Redesigning a minibinder against a serine/threonine protein kinase

The binder covers a surface made of loops, strands and the ends of helices. At its center a threonine and a serine lead into a helix, offering hydroxyls and backbone groups for hydrogen bonding. Around them lie a loop bearing a lysine and a phenylalanine, a valine and tyrosine patch, and a charged stretch near the N terminus. The target is a serine/threonine protein kinase, and the sequence here may represent just one domain.

Target sequence: MQEEKKKIVDIKELGLSGGDFNLPLLSQLAGKEIVIREIRFGEGKFGKYAVVKLDSGEEYRTTSEVIMKQLEKMQQVLQDSMVKARVKKVRNYYILD

The starting design is a helical minibinder of 86 residues: SKELERLIRKYERVIAFLYRLIRENKKNKGFVNQAESMIERLSEAVGRKEVKESTLKKKKEVLLEDVKEYGINPATIKLVEEVFDN

A model of the two together, with the target as the first chain:
């Protein structure tokens, strides 16, 4: 009988302690159109971030100051509407367009 | 200006180094997530030409803490210091 030997993974490698930082980056949706349902802001260890909740229920994080300013400006609209935008890459950074 | 160009090149070296760390630590998702967030902020600063030495000093300390917190090879500490200090 041969034993199957499993790899040992350190729990730190799983990123479970990161909270919101376990969420994927919004920039991963570059080139795609999204429908934003909710937003929330947070303060990480060394900086501000935001979390975007899509109409699908999926959540994405961003640390982009450009995008966070756009999100701040749409907060009032999100109280009674959802916002459709494209995640667009502009050279080295991203915007909602 | 020559100082702006110097800082942009330094940011670009730090960004390249962070991509290397991600490649070497792909299975450490917590660390990869932090490195990707750092790349996002630095890349944005380069694109907007809003680069500052003080930002690099803050990011250096964050990265050194992440190396320790996420159990990254301690030899990486010297590499971080070399990249950020040159």

All the structures and outcomes described here are computed predictions, and none has been measured in an experiment.

In the starting complex, the binder's second helix makes most of the contacts. Its Asn33, Ser37, Glu40, Arg41, Glu44 and Arg48 run along the target from Arg61 to Val66. The third helix faces target Lys45 and Phe46, while binder Asn28 and Lys29 meet target Glu13. Each variant is built on the best design so far, called the reference, and is compared with it. Substitutions are always in the binder.

1. The first variant is p.Glu40Lys, in the second helix, where the glutamate rests against target Thr63 and hydrogen bonds to its side chain and backbone. Binding after this substitution is predicted to be greatly reduced, and the starting design remains the reference. The variant cannot be placed reliably on the target, so its contacts are unknown. Lysine reverses the charge and its side chain cannot accept hydrogen bonds, which probably costs it the hold on Thr63.

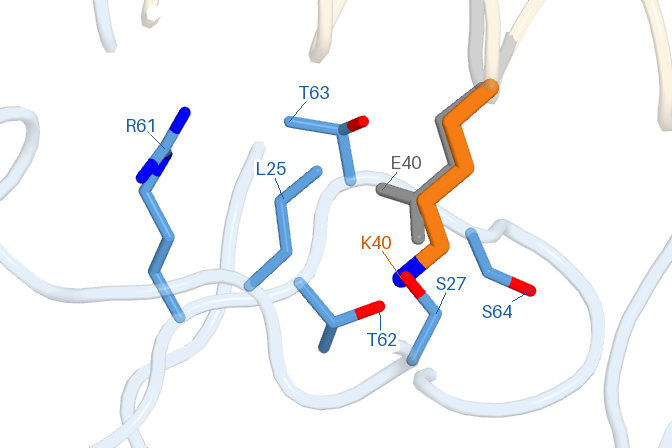
The p.Glu40Lys variant is laid onto the reference pose near target Arg61, Thr62, Thr63 and Ser64, with the old side chain gray, the new one orange and target residues blue. Here and below, any dashes link polar atoms that lie close in one sampled model; the text counts only contacts that most of the models share.

2. Further along that helix, p.Gly47Glu replaces a glycine that just grazes target Asn92 and Tyr93. With the reference as the baseline, it lowers predicted affinity and is dropped. No dependable binding geometry emerges. My guess is that a long, charged side chain is hard to accommodate where the helix passes so near the target.

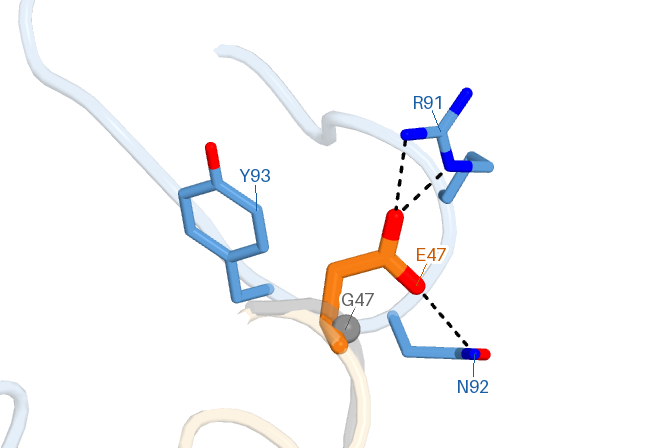
The site of p.Gly47Glu is shown with target Arg91, Asn92 and Tyr93.

3. In the third helix, p.Lys59Arg changes a lysine in marginal contact with target Phe46. In this model, the substitution appears to leave the binder better at binding, and the variant becomes the reference. Binder Arg59 and Arg41 both now lie against Phe46, although the backbone hydrogen bond from binder Lys29 to target Glu13 is lost. The charge is unchanged, so fuller packing around the aromatic ring is the likelier explanation.

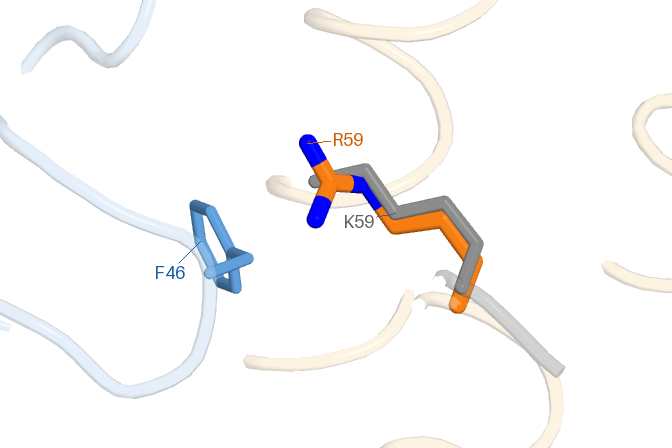
The p.Lys59Arg substitution is drawn beside target Phe46.

4. The variant p.Gln34Trp/p.Tyr70Gln alters the second and third helices together. Gln34 brushes target Phe21 and Phe46, and Tyr70 brushes target Lys12 and Ser17. Swapped into the reference, the pair hardly alters predicted binding and is not kept. Trp34 leans on Phe46, the Gln70 backbone hydrogen bonds to Lys12, and binder Lys27 and Lys29 gain backbone bonds to target Glu13 and Lys12. These added contacts do not explain the flat result.

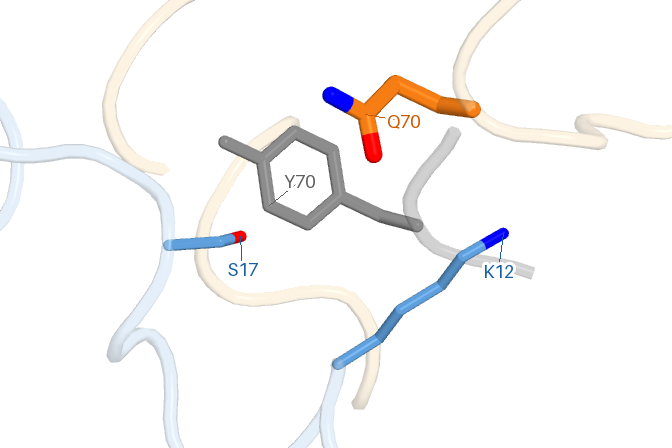
The p.Tyr70Gln substitution is shown with target Lys12 and Ser17.

5. In the second helix, p.Glu36Asp/p.Glu40Arg shortens a glutamate at the fringe of target Leu25 and Arg61 and replaces the one bonded to target Thr63. Binding afterward is computed to be much weaker, so the reference stands. There is no trustworthy pose to inspect. The effects cannot be separated, although the result resembles the earlier exchange of the Glu40 carboxylate for a positive charge.

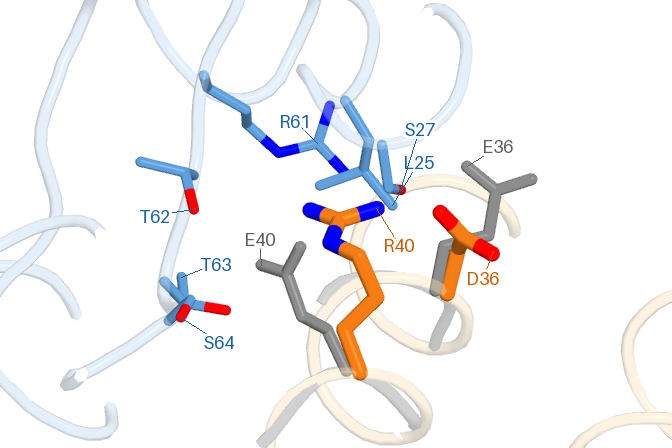
The p.Glu36Asp/p.Glu40Arg variant is laid onto the reference pose near target Leu25, Ser27, Arg61 and Thr63.

6. In the loop after the third helix, p.Gly71Asn adds a side chain where glycine only skims target Lys12. Predicted affinity stays near the baseline of the reference, which is retained. Asn71 hydrogen bonds to target Asp10, binder Lys29 and Gly30 gain backbone bonds to target Glu13, and binder Glu69 meets Lys12. Binder Asn33, however, stops packing against target Phe21. The new polar bonds may be worth little more than the bonds to water they replace.

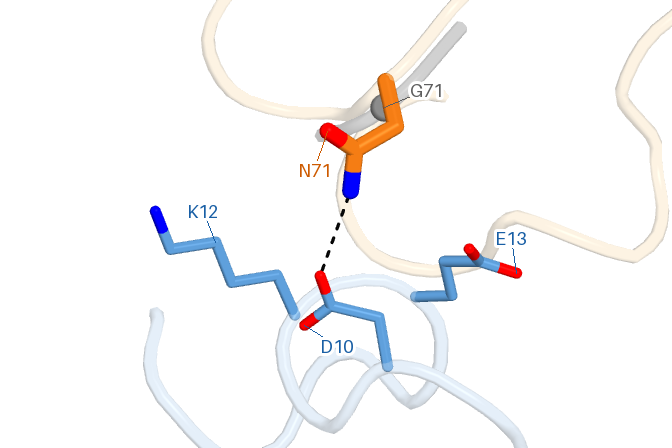
The site of p.Gly71Asn is shown with target Asp10, Lys12 and Glu13.

7. Near the end of the fourth helix, p.Asp85Asn neutralizes an aspartate that has no persistent contact with the target. In this model, the binder appears no better or worse at binding, and the substitution is set aside. Asn85 also finds no partner, which suggests that this charge matters little to the interface.

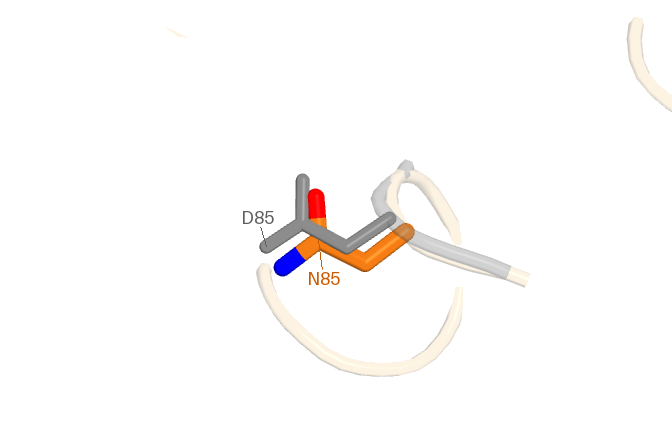
The p.Asp85Asn substitution is shown with no target residue near enough to draw.

8. The variant p.Gly30Ala/p.Asp66Leu changes a glycine early in the second helix, lightly touching target Gly15, and an aspartate in the third, salt bridged to target Lys45. Swapped into the reference, the pair strongly boosts predicted binding, and both substitutions are carried forward. Ala30 grazes target Lys12, Gly15 and Ser17, while Leu66 has no consistent contact in this structure. Binder Gln34 settles against target Phe21, and binder Arg41 loses its packing and hydrogen bond with target Phe46. The contacts do not account for so large a gain. Both new residues favor a helix more than the old ones, which may help, but this variant alone cannot assign the credit.

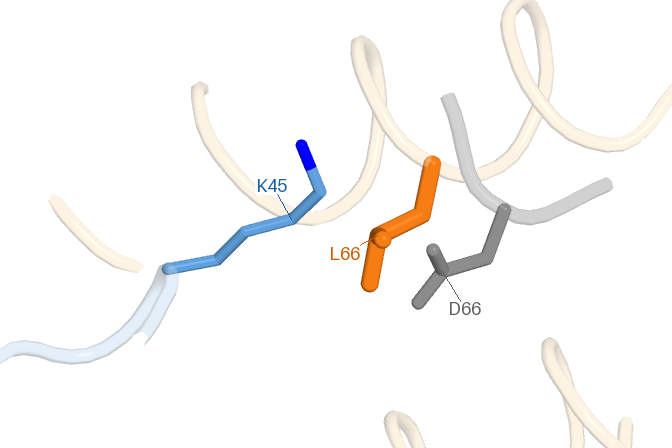
The p.Asp66Leu substitution is drawn beside target Lys45.

9. In the first helix, p.Ala16Asp puts a charge in place of an alanine with no lasting target contact. Binding after the substitution is predicted to be essentially unchanged, and the alanine stays. Asp16 does not engage the target either, presumably because the position lies outside the interface.

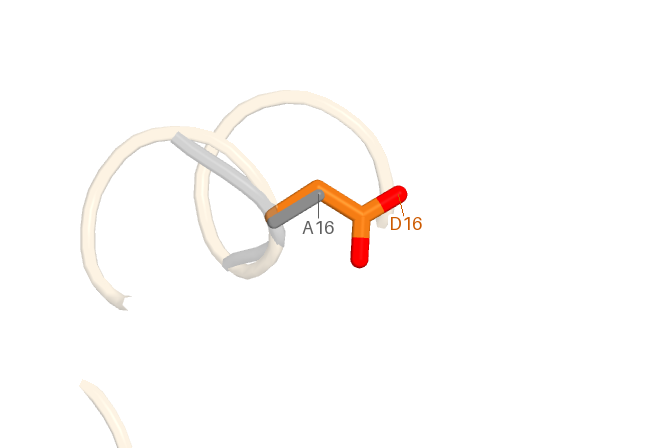
The site of p.Ala16Asp is shown, with no target residue within drawing range.

10. With p.Arg59Ala, the third helix loses the arginine introduced earlier, which in the present reference only grazes target Phe46. Relative to that baseline, the substitution raises predicted affinity and gives a new reference. Ala59 sits against Phe46. Binder Arg41 shifts its packing from target Thr63 to Phe46 and hydrogen bonds to the backbone of both. Each gain at position 59 has come with closer packing around Phe46, so that fit probably matters more than side chain length or charge.

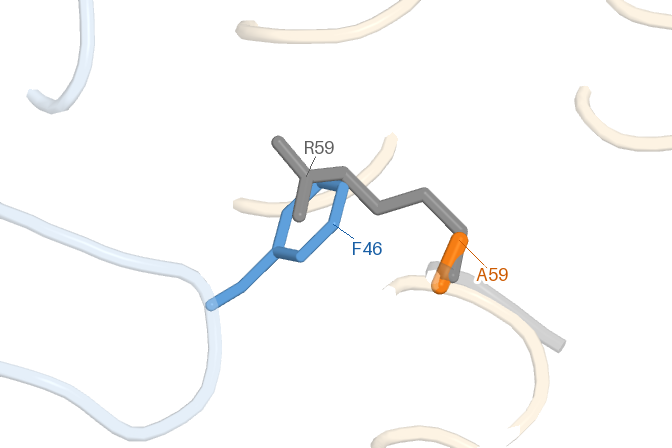
The p.Arg59Ala substitution is shown with target Phe46.

11. The variant p.Glu40Met offers a flexible, uncharged side chain in place of the glutamate that hydrogen bonds to target Thr63. In this model, it appears to leave the binder far worse at binding, and it is discarded. Met40 lies against target Leu25, and the Thr63 bonds are gone. Since a neutral residue also fares badly, the earlier losses at this position probably reflect the missing carboxylate and not just an added positive charge.

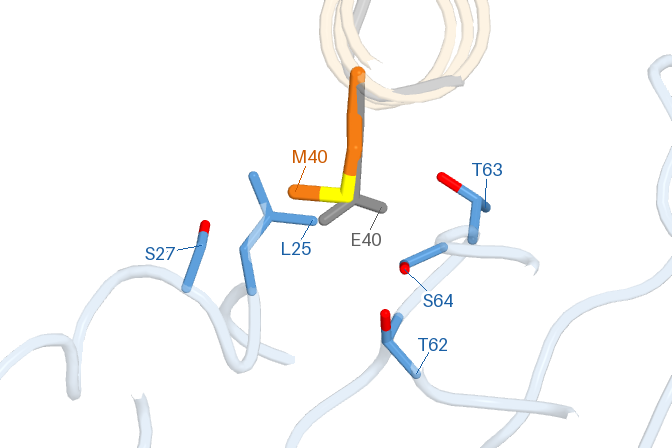
The site of p.Glu40Met is shown with target Leu25, Ser27, Thr62, Thr63 and Ser64.

12. At the same position, p.Glu40Trp exchanges the partner of target Thr63 for a large aromatic ring. Placed in the reference, it severely impairs predicted binding, and the glutamate is kept. Trp40 reaches target Leu25 and Tyr94 but makes no bond to Thr63, and the backbone of binder Ser43 loses its hydrogen bond to target Asn92. Hydrophobic contact seems a poor substitute for matched polar groups here.

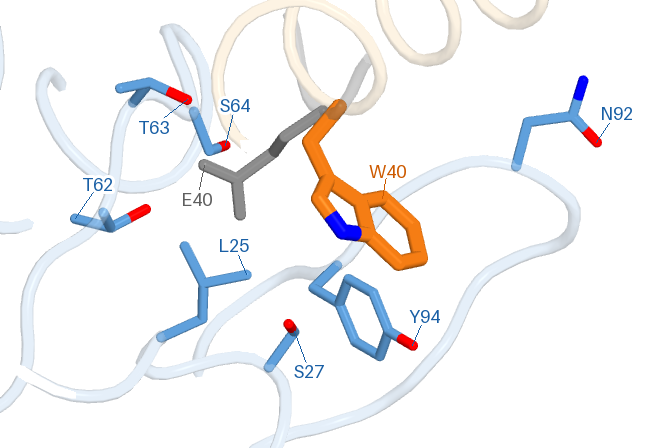
The p.Glu40Trp substitution is drawn among target Leu25, Thr63, Asn92 and Tyr94.

13. In the fourth helix, p.Leu79Glu replaces a leucine that makes no regular contact with the target. Binding afterward is computed to be about the same, and the reference is unchanged. Glu79 likewise stays out of the interface, which probably explains why so different a side chain is tolerated.

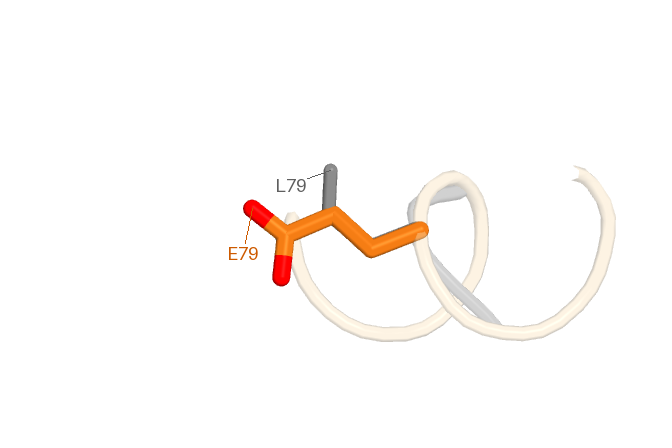
The site of p.Leu79Glu is shown, with no target residue close enough to include.

14. The reversion p.Ala30Gly removes the methyl group from a residue that lightly touches target Lys12, Gly15 and Ser17. It keeps predicted affinity around the reference baseline, and Ala30 is retained. Gly30 has no stable contact, and binder Lys27 and Lys29 lose their backbone bonds to target Glu13 and Lys12. Elsewhere, the backbone of binder Gly47 bonds to target Arg91, and binder Arg48 nears the like charge of target Lys69. As the alanine seems dispensable, Leu66 is the likelier source of the gain in variant 8, though position 59 has changed since then.

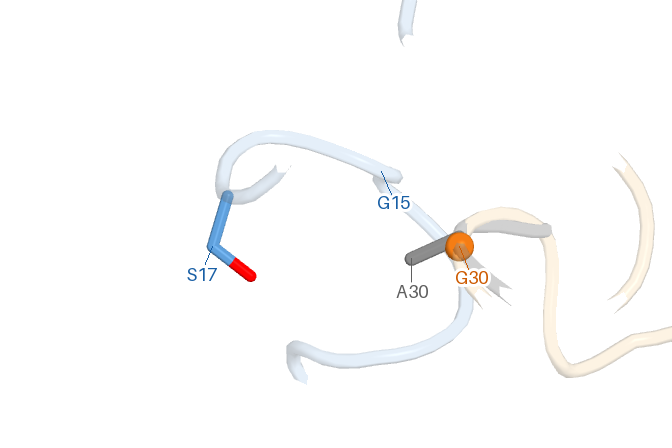
The p.Ala30Gly substitution is shown with target Gly15 and Ser17.

15. The variant p.Arg41Lys/p.Glu69Lys changes two charged interface residues. Arg41, in the second helix, hydrogen bonds to the backbone of target Phe46, Lys48 and Thr63 and lies along Phe46 and Gly47. Glu69, in the third, forms a salt bridge with target Lys45. In this model, the pair appears to leave binding no better or worse, and it is not adopted. Lys41 keeps the packing and the bonds to Lys48 and Thr63 and adds a salt bridge to target Glu65, while Lys69 faces the positive Lys45. Either both substitutions are mild, or one offsets the other.

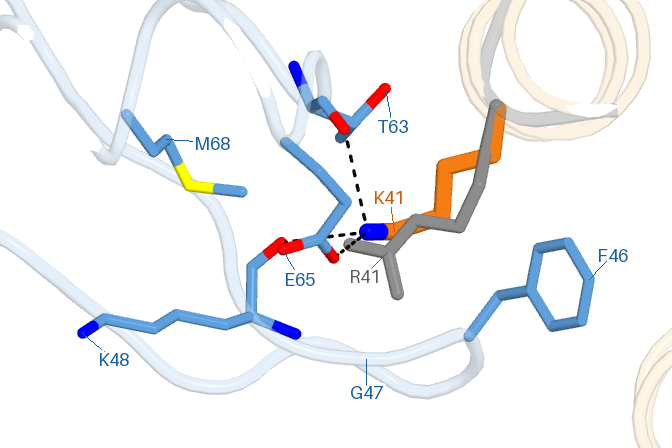
The p.Arg41Lys substitution is drawn among target Phe46, Gly47, Lys48, Thr63 and Glu65.

16. In p.Ala30Gly/p.Glu44Asp, the reversion near target Gly15 is combined with a shorter acid in the second helix. Glu44 hydrogen bonds to target Ser64 and the backbone of target Glu65 and Val66, and fits against these residues and target Tyr93. Swapped into the reference, the pair sharply impairs predicted binding and is rejected. Asp44 keeps the hydrogen bonds but no longer reaches Tyr93. Gly30 bonds to the Gly15 backbone, and binder Lys27 and Lys29 again lose their backbone bonds. Because the reversion alone was neutral, Asp44 is the probable cause. Beyond the lost packing, its shorter reach may mean that the same bonds come with strain.

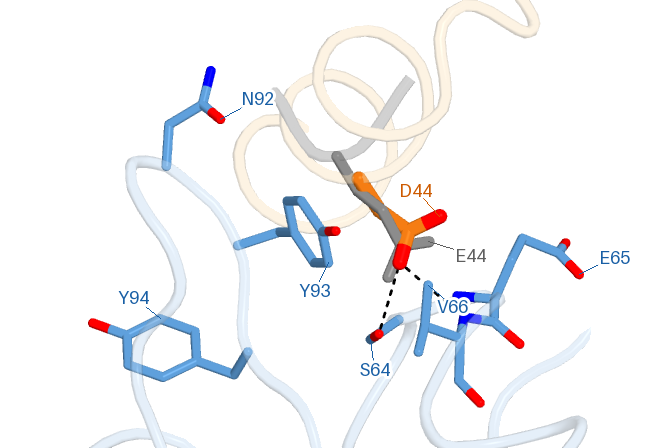
The p.Glu44Asp substitution is shown with target Ser64, Glu65, Val66 and Tyr93.

17. The variant p.Asn28Glu/p.Glu36Tyr changes a loop asparagine that skims target Lys12 and a second-helix glutamate that skims target Leu25 and Arg61. Binding after these substitutions is predicted to be roughly unchanged, and neither is kept. Glu28 rests against Lys12 in a salt bridge, while Tyr36 remains as peripheral as the glutamate was. An ion pair at the rim may be too well solvated to add much.

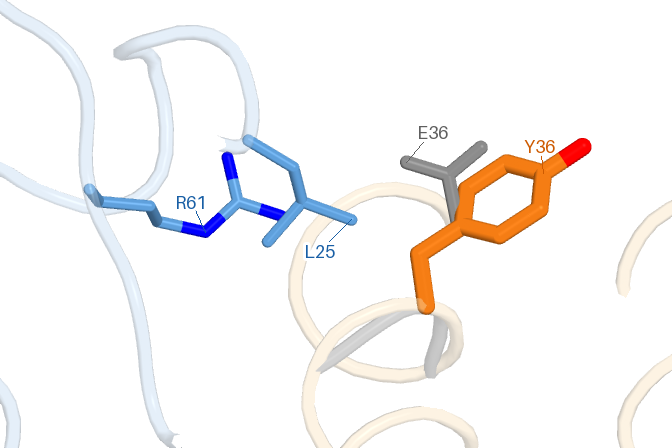
The p.Glu36Tyr substitution is drawn beside target Leu25 and Arg61.

18. The first-helix substitution p.Ala16Asp returns, now on the reference carrying Ala59, where Ala16 still has no settled target contact. Predicted affinity holds at about baseline, and the reference stays. Asp16 again finds no partner, consistent with a position away from the binding face.

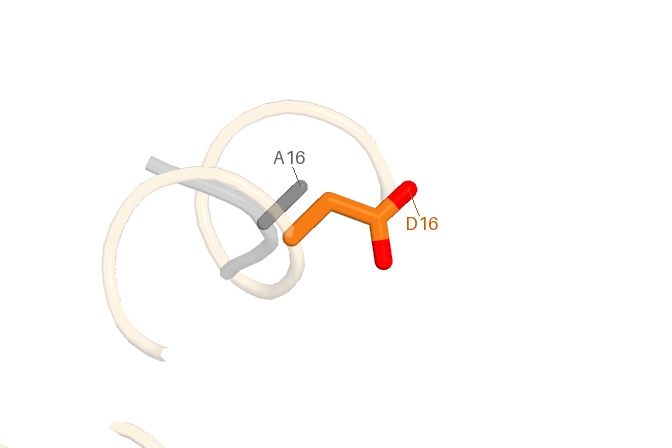
The p.Ala16Asp substitution is shown without target residues, as none is near enough.

19. In the third helix, p.Lys58Glu reverses the charge of a lysine lying against target Phe46. In this model, the binder appears to bind about as well as before, and the lysine is retained. Glu58 still contacts the ring, although binder Arg41 loses its bonds to the backbone of target Lys48 and Thr63, and binder Arg48 approaches target Lys69. The Phe46 contact probably uses the aliphatic stem that lysine and glutamate share.

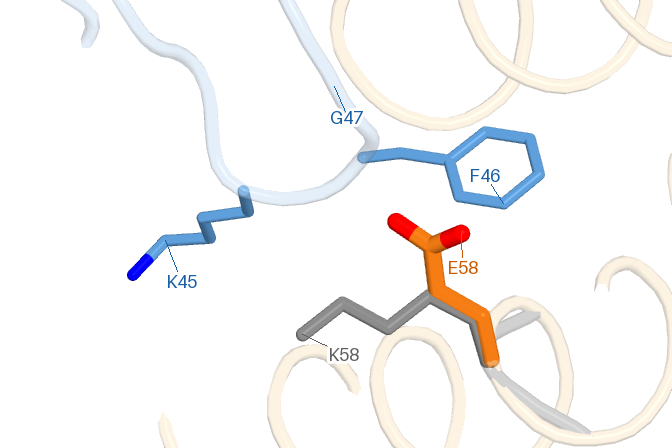
The site of p.Lys58Glu is shown with target Lys45, Phe46 and Gly47.

The best design overall is variant 10, which differs from the start by p.Gly30Ala/p.Lys59Ala/p.Asp66Leu. It is predicted to bind far better than the starting design, and its interface is modelled with confidence.

Final sequence: SKELERLIRKYERVIAFLYRLIRENKKNKAFVNQAESMIERLSEAVGRKEVKESTLKKAKEVLLELVKEYGINPATIKLVEEVFDN

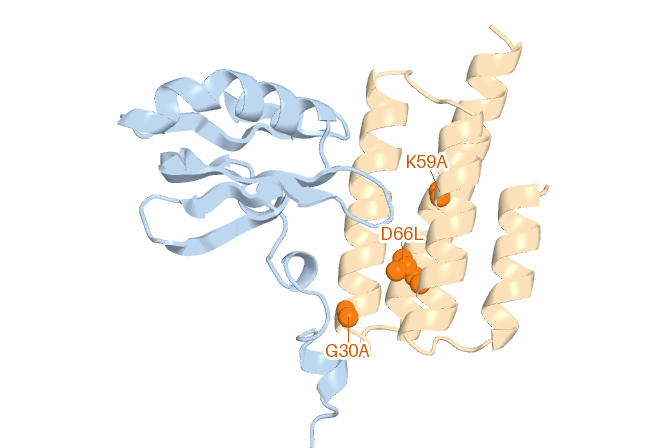
The whole final complex is shown with the target pale blue, the binder pale orange and the side chains that differ from the start as orange spheres.

The predictions favor a binder anchored by two glutamates on its second helix. Glu40 pairs with the side chain and backbone of target Thr63, and every variant with a basic or hydrophobic residue there fares far worse. Glu44 bonds to target Ser64 and the start of the following helix, where free backbone amides suit a carboxylate. It appears to need its full length, which also brings it against target Tyr93. Between them, binder position 41 suits a long, basic side chain that can donate hydrogen bonds to the target backbone, with arginine in the best design and lysine possibly acceptable.

They also favor close nonpolar packing around target Phe46, supplied in the final complex by binder Met38, Leu42, Thr55, Ala59 and Val62 together with Arg41 and Lys58. A small residue serves well at position 59. At position 66, leucine, which ends up against target Lys45, appears preferable to a salt-bridging aspartate. The things to avoid are replacing Glu40, shortening Glu44 and putting glutamate in place of Gly47. Extra polar contacts near target Asp10, Lys12 and Glu13, and charge changes at the sites tried in the binder's first and fourth helices, bring no clear predicted gain.